# Reading a minibinder's interface with triosephosphate isomerase

The surface this binder covered on a bacterial triosephosphate isomerase was a stretch of helices and loops, dotted with charged side chains, with an exposed tyrosine among them and a cluster of aromatic rings at one end. The 68-residue minibinder laid its third helix along that stretch, with further contacts from its second helix and a nearby loop.

Target sequence: MIDLSHFTSFFIANWKLNGSFQFIDNFTEFLKVPKTAKNCITLCPPNLYLNYLQLKKGDFKLGAQDCSYFDEGAYTGEISAKMLVESQVEFCIVGHSERRQYFSESNQIVRQKADKLIKNNIIPIICIGETLDQKNQKITNKVLKNQIYESVPEISNNLNTIIAYEPIWAIGTGLTPTLEEIKNSHNYIRNLDKKFLEFKILYGGSVNAKNSKQLMGIEGVDGALIGGSSLKVDVFNEIIS

Starting binder: MTRDEMRGELARMNAEIARMTAEIDARFGVDGSNDDNWTEEDEEQWREDKYALQRAEYAAFDLQAALN

This is the structural model for those sequences.
């Protein structure tokens, strides 16, 4: 399992449903991973491209965008945590808002996936976040608390699990919480219990070259889960610099 | 254990999970909705009850996977 204590900042490129062999060739040719040992840069392609991306030279880590919570068997189309290990995958996104919304993934399903990943020495990046309606109803903290205790395995700790805070209304919309709102939500999650005090907690809203330095400067933000801005290597280079 | 015995045990486990969920909700509100009035001891009890529920859910999941 990768040692999270070696790093102070985490940058996760979530390509979502994008990529090609040519895209990967160009992206990896022009990616500029900072020379500091303190930045952890992870590329998360669609599962089809994990093995191809693994063969590329670079100082980036490899992540998956999802996995099965089953080990093997009659589950046509699924990719297991053991298969990800064979591809040298070190991180796996679970519970992304798009999966919760479009594929009806419950908190319990997310937790089952996270448990399988930890047991296979892969670090789950567990996504949580409130909807706009929940924010407007002023129940954000109750939602986040429930998501944490239902989605994060009891065996999770600061060395085997990353949390990503993704206010759903800010993902890919250009809408951004205030810096104070982000700080308050990250602090709320971190202070739910002493167990979470040292967890890496990433911000996963709209992250771009214009706001990345400001976001990374917030106390309690340990990095970013980056969607659309990760698809242009020059923009991504600016974010991770 | 036979497959019929496994199905019976799974049904019992799912019933217990449902009972545990209802008991937590009755004490603490659905999804902890009553937390404005909780003591520190209420917070700790709610957390421990949620983790007990996780453990029961893993046991049921493992049995379901063996039946699949």
């Amino acid at each position: 399992m990768i040692d999270l204590s070696h790093f102070t900042s985490f940058f996760i490129a979530n390509w979502k449903l994008n990529g090609s062999f040519q895209f990967i060739d160009n992206f990896t040719e022009f990616l500029k991973v900072p020379k500091t040992a303190k930045n952890c840069i992870t590329l998360c392609p669609p599962n089809l491209y994990l093995n191809y991306l693994q063969l590329k030279k670079g100082d980036f880590k490899l992540g998956a965008q999802d996995c099965s919570y089953f080990d093997e068997g009659a589950y046509t189309g699924e990719i297991s945590a053991k298969m990800l290990v064979e591809s040298q995958v070190e991180f796996c996104i679970v519970g992304h808002s798009e999966r919760r919304q479009y594929f009806s993934e419950s908190n319990q399903i997310v937790r089952q996936k996270a448990d399988k990943l930890i047991k296979n020495n892969i670090i789950p990046i567990i996504c949580i976040g409130e909807t706009l309606d929940q924010k407007n109803q002023k129940i954000t903290n109750k939602v986040l608390k429930n998501q944490i205790y239902e989605s994060v395995p009891e065996i999770s700790n600061n060395l085997n699990t990353i949390i990503a805070y993704e206010p759903i209304w800010a993902i890919g919309t250009g809408l951004t919480p205030t810096l104070e709102e982000i700080k308050n939500s990250h602090n709320y999650i971190r202070n739910l219990d002493k167990k979470f005090l040292e967890f890496k907690i990433l911000y996963g809203g709209s992250v771009n070259a214009k706001n990345s330095k400001q976001l990374m400067g917030i106390e309690g933000v340990d990095g970013a889960l980056i969607g659309g801005s990760s698809l242009k290597v020059d923009v991504f280079n600016e974010i991770i610099s | 254990m036979t497959r019929d015995e496994m199905r019976g045990e799974l049904a019992r486990m799912n019933a217990e999970i449902a009972r545990m969920t209802a008991e937590i909700d009755a004490r603490f509100g659905v999804d902890g909705s009553n937390d404005d009035n909780w003591t520190e001891e209420d917070e700790e009890q709610w957390r421990e009850d949620k983790y007990a529920l996780q453990r029961a859910e893993y046991a049921a999941f493992d049995l379901q996977a063996a039946l699949n």

Nothing here was measured at the bench: the structures and the effects on binding all came from computation. A script chose the substitutions, and each trial was compared with the parent, the best design up to that point. Substitutions were always in the binder, and every residue mentioned with a number above 68 belongs to the target.

## The long helix and the loop region

The first trial put aspartate in place of Tyr58, whose ring lay against the target's Arg111, Gln112 and Asp115. The substitution was predicted to strengthen binding, and this design became the parent. Asp58 formed a salt bridge with Arg111 and a hydrogen bond to Gln112. These polar pairings probably outweighed the loss of some packing and of the bridge from binder Asp36 to Lys142.

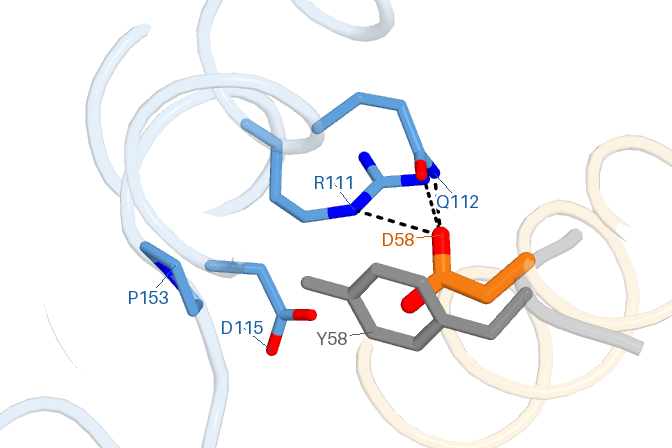
Aspartate (orange) in place of Tyr58 (gray), with the target's Arg111, Gln112, Asp115 and Pro153 in blue. In every panel, a dashed line is a polar contact in that particular model; only those that persist from model to model count as bonds in the text.

Next came phenylalanine in place of Asp31, a loop residue that touched the target's Asn146 and sat near the like charge of Glu150. The result was a large predicted loss. Phe31 still touched Asn146 and the repulsion was gone, so the contacts did not explain it. Perhaps the aspartate helped shape the loop.

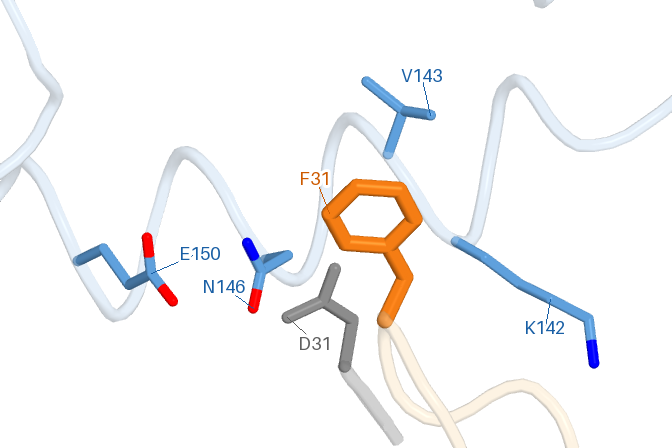
Phenylalanine in place of Asp31, near the target's Lys142, Asn146 and Glu150.

In the second helix, glutamate went in place of Asp36, which by then only grazed the target's Lys142. Predicted binding was essentially unchanged, and the parent stayed. The longer acid found no lasting partner, suggesting that this position contributed little.

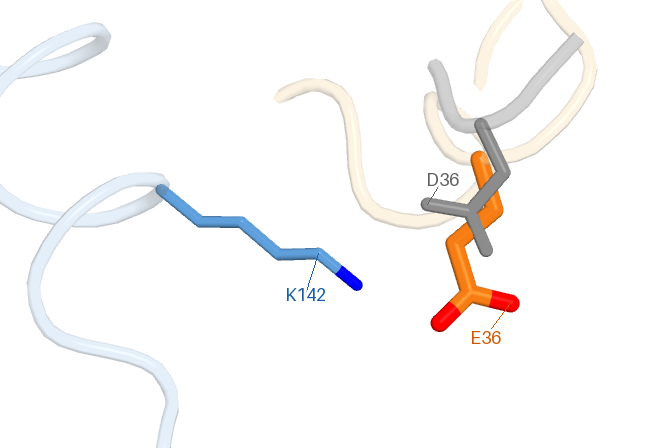
Glutamate in place of Asp36, with the target's Lys142.

## Beside the target's Arg111

Binder Glu57 formed a salt bridge with Arg111. With aspartate in its place, the design was predicted to bind more weakly. The bridge survived, but a side chain one carbon shorter may have made it with poorer geometry.

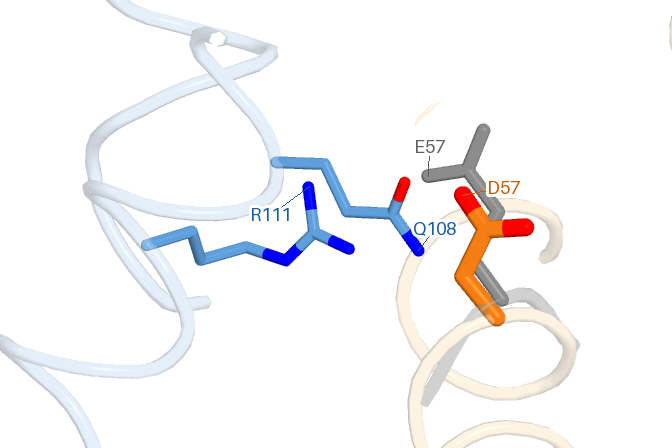
Aspartate in place of Glu57, beside the target's Gln108 and Arg111.

Asparagine in place of Glu57 made Arg111's partner both shorter and neutral. The predicted effect was negative. Asn57 rested against the target's Gln108 instead, and the missing salt bridge was the likely cost.

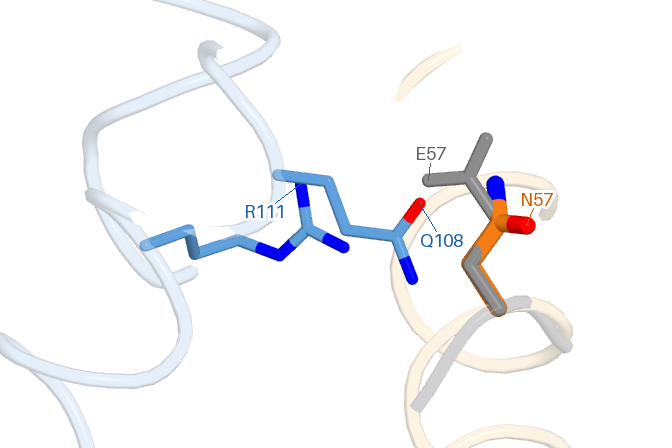
Asparagine in place of Glu57, beside the target's Gln108 and Arg111.

## Along the face of the third helix

Tryptophan was tried in place of Arg47, which lay against the target's Tyr149 and formed a salt bridge with Asp193. Predicted binding was sharply reduced. The binder could no longer be placed reliably, leaving no new contacts to interpret. A rigid, neutral ring was plausibly a poor substitute for a flexible chain that supplied both packing and charge.

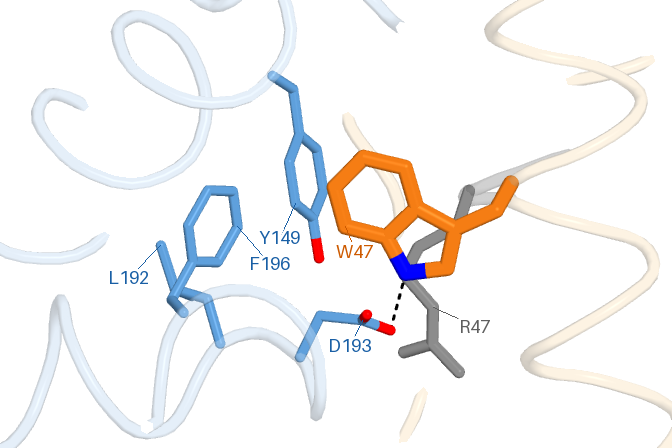
Tryptophan in place of Arg47, with the target's Tyr149, Leu192, Asp193 and Phe196.

The next trial put aspartate in place of Gln54, which touched Arg111 and hydrogen-bonded to the target's backbone at Tyr149, Val152 and Glu154. This was predicted to weaken binding greatly, and the bound arrangement became uncertain. Aspartate is shorter and cannot donate hydrogen bonds to backbone carbonyls, so it probably could not sustain that network.

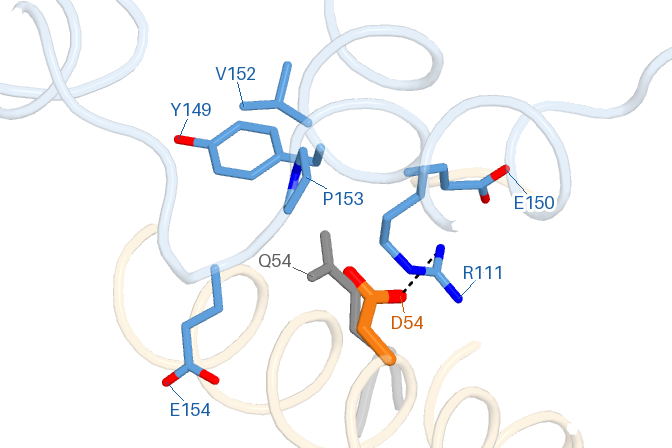
Aspartate in place of Gln54, among the target's Arg111, Tyr149, Val152 and Glu154.

Two substitutions then came together: tyrosine in place of Trp46, which leaned on the target's Lys145 and Tyr149, and tryptophan in place of Phe61, which nestled against Tyr69, Phe70 and Gln112. The pair brought a large predicted loss, with no dependable structure for the complex. Ring size and shape may have mattered at either site, but the two effects could not be separated.

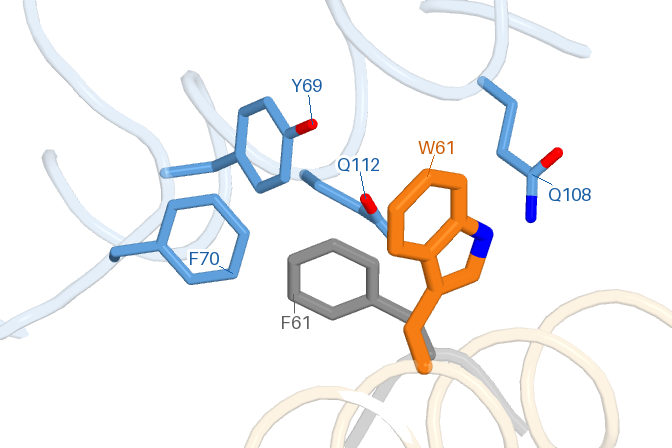
Tryptophan in place of Phe61, near the target's Tyr69, Phe70 and Gln112.

Valine went in place of Glu43, a salt-bridge partner of the target's Lys145. The design was predicted to bind far more weakly, and its position on the target was unresolved. Valine cannot pair with lysine's charge and is less comfortable in a helix, either of which could have contributed.

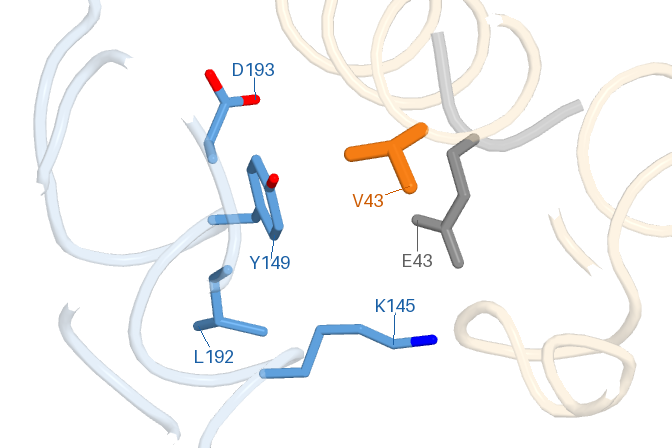
Valine in place of Glu43, with the target's Lys145, Tyr149 and Leu192.

Glutamine in place of Glu57 kept the length of the side chain that bridged to Arg111 while removing its charge. Predicted binding was reduced. Gln57 hydrogen-bonded to Arg111 and binder Asp36 regained its bridge, but Gln54 lost its bonds to the Val152 and Glu154 backbone, and Asp58 its bond to Gln112. Together, the variants at position 57 suggested that both reach and charge mattered.

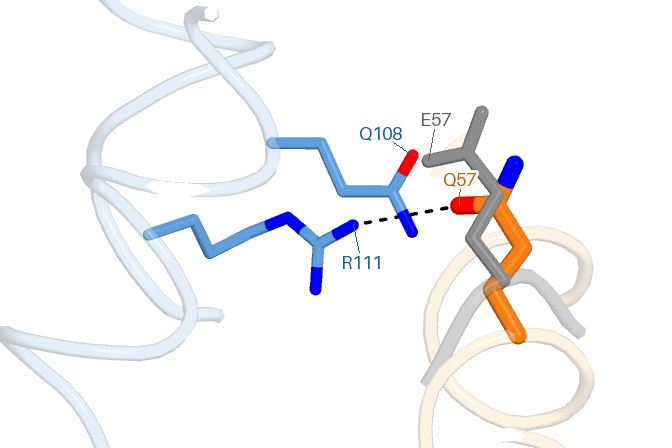
Glutamine in place of Glu57, beside the target's Gln108 and Arg111.

Glutamine was also tried in place of Phe61, the ring that met the target's Tyr69, Phe70 and Gln112. The predicted effect was strongly negative. No trustworthy placement emerged, but a flexible polar amide would likely cover those aromatic rings less well than phenylalanine did.

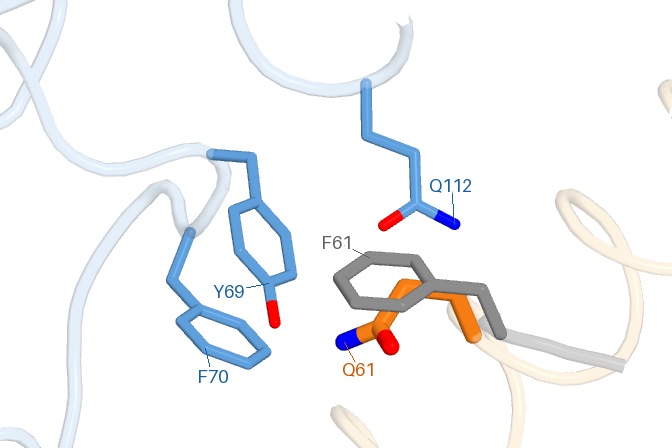
Glutamine in place of Phe61, near the target's Tyr69, Phe70 and Gln112.

Histidine in place of Arg55 altered the residue that formed a salt bridge with the target's Glu154. It was predicted to weaken binding severely, leaving the binder's orientation in doubt. Shorter and mostly uncharged at neutral pH, histidine probably could not maintain the pairing.

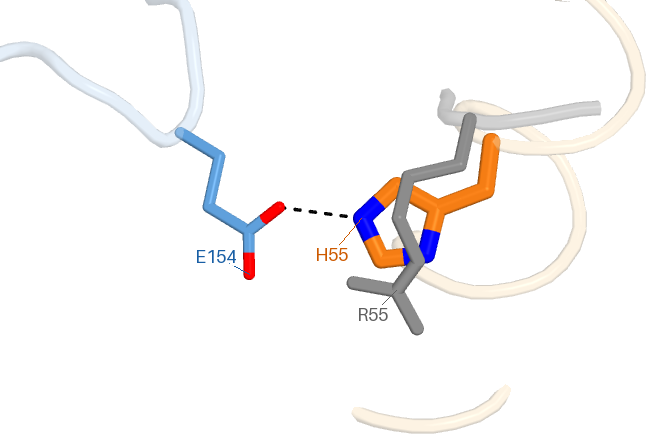
Histidine in place of Arg55, with the target's Glu154.

Arginine then went in place of Lys50, which ran alongside the target's Tyr149 and bridged to Glu150. The outcome was a predicted loss. Arg50 kept the bridge and binder Asp36 recovered its own, but neither Arg50 nor Tyr51 rested on Tyr149, and Gln54 lost its backbone bonds to Val152 and Glu154. The bulkier tip seemed to disturb its neighbors.

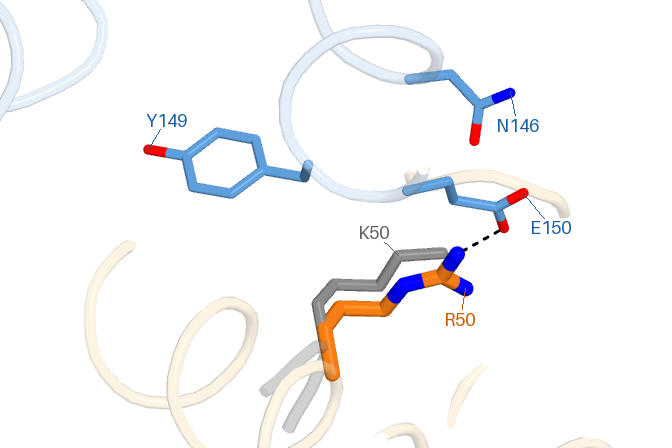
Arginine in place of Lys50, by the target's Asn146, Tyr149 and Glu150.

## The two ends of the interface

One trial combined glutamate in place of Asp36, which only brushed the target's Lys142, with valine in place of Ala65, which touched Phe70. Predicted binding was improved, and both substitutions entered the parent. Glu36 had no stable contact, Val65 sat against Phe70, and binder Lys50 regained packing against Glu150. Since Glu36 alone had made little difference, the valine probably supplied the gain by offering the ring more nonpolar surface.

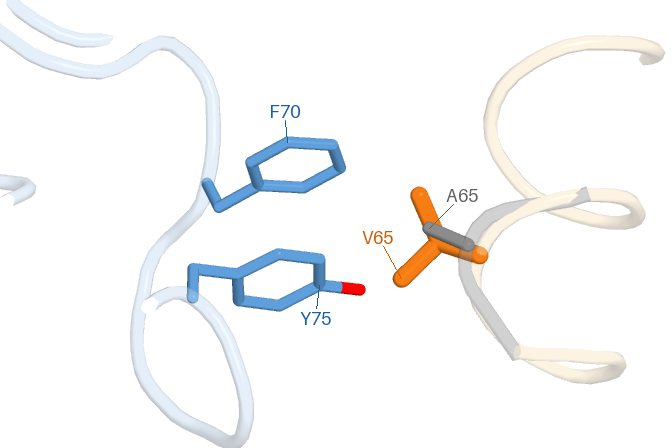
Valine in place of Ala65, near the target's Phe70 and Tyr75.

In the binder's loop, alanine went in place of Gly32, which scarcely reached the target's Lys142. The design was predicted to bind more tightly and became the parent. Ala32 settled against Lys145, and Gln54 regained contact with Pro153, although Lys50 lost its packing against Glu150. The added methyl group may have filled a small gap while also steadying the loop.

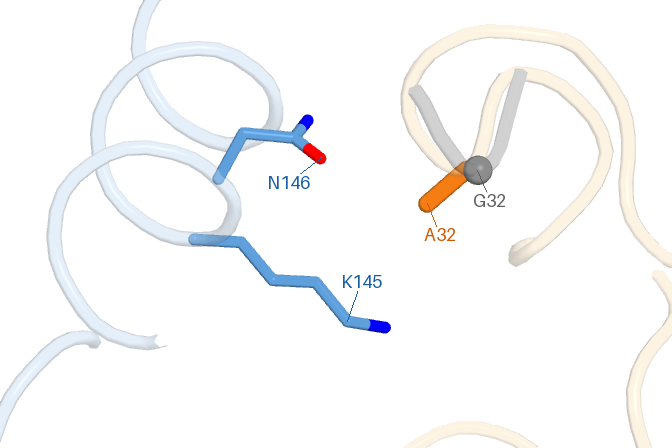
Alanine in place of Gly32, beside the target's Lys145 and Asn146.

Lysine was tried in place of Ala66, which had no persistent contact with the target. Predicted binding stayed about level, and the substitution was not kept. The lysine found no partner either, presumably because it lay outside the interface.

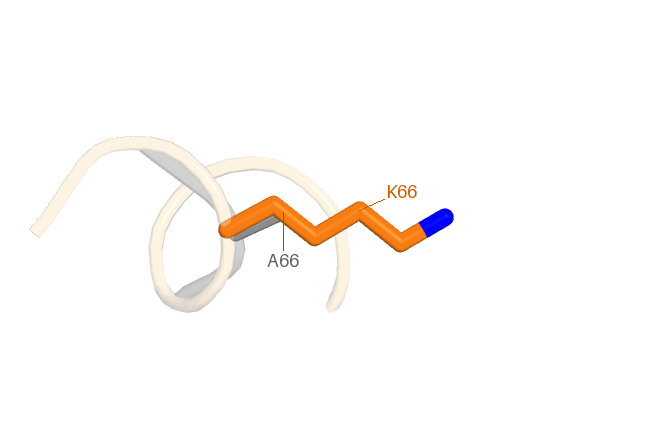
Lysine in place of Ala66, with no target residue near enough to draw.

## Opposite the target's Glu154 and Asp193

Phenylalanine in place of Arg55 set an aromatic ring where the salt bridge to Glu154 had been. A large predicted loss followed. Phe55 made no lasting contact, Lys50 came away from Tyr149, and Gln54 lost its hold on Val152 and Pro153. As with histidine, the likely problem was the absence of a long, positive side chain.

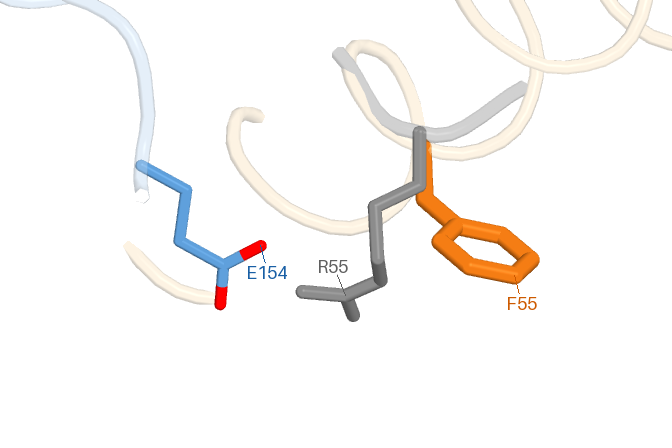
Phenylalanine in place of Arg55, with the target's Glu154.

Glutamine went in place of Arg47, which covered part of Tyr149 and paired with Asp193. This was predicted to weaken binding. Gln47 stayed against Tyr149 and hydrogen-bonded both to it and to the backbone of Leu192, while binder Gln54 lost contact with Pro153. The new neutral bonds apparently did not make up for the salt bridge.

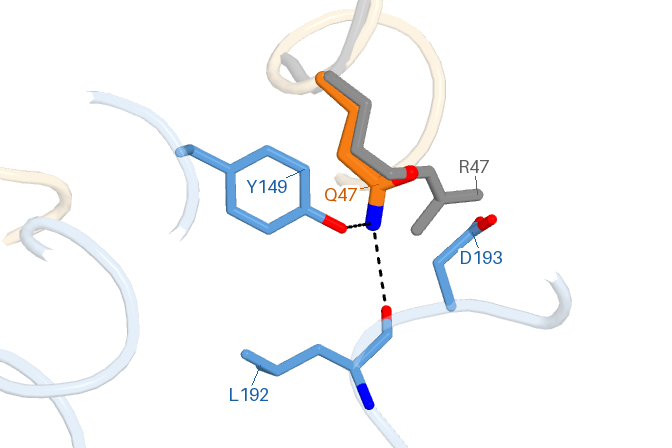
Glutamine in place of Arg47, with the target's Tyr149, Leu192 and Asp193.

## The interface as a whole

The best design overall carried alanine in place of Gly32, glutamate in place of Asp36, aspartate in place of Tyr58 and valine in place of Ala65. It was predicted to bind far more tightly than the starting binder, with a confidently modelled interface. In that structure Glu36 did bridge to the target's Lys142, though the contact had not been steady earlier.

Final binder: MTRDEMRGELARMNAEIARMTAEIDARFGVDASNDENWTEEDEEQWREDKYALQRAEDAAFDLQVALN

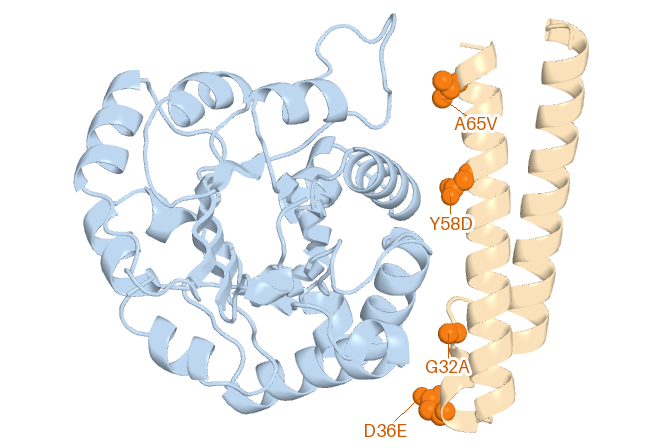
The final complex, with the target in pale blue, the binder in pale orange and the substituted side chains as orange spheres.

The predictions favored a helix that met this target's charges with opposite charges of suitable length. On the binder, that meant Glu43 facing Lys145, Glu57 and Asp58 facing Arg111, Arg47 facing Asp193, Lys50 facing Glu150 and Arg55 facing Glu154. At the center they favored Gln54, an amide able to reach the target's backbone. Nonpolar contact came from Phe61 and Val65 at the aromatic cluster and from a small alanine at position 32. Trp46 and Tyr51 covered Tyr149, although neither was changed alone.

The predictions argued against trading salt bridges for neutral groups, shortening the acid at position 57, enlarging the lysine at 50, or placing aspartate at 54, a polar amide at 61 or a bulky ring at 31. They favored keeping that network intact, pairing a further acid with the target's Arg111, and adding a little nonpolar bulk where small residues already sat close to the target.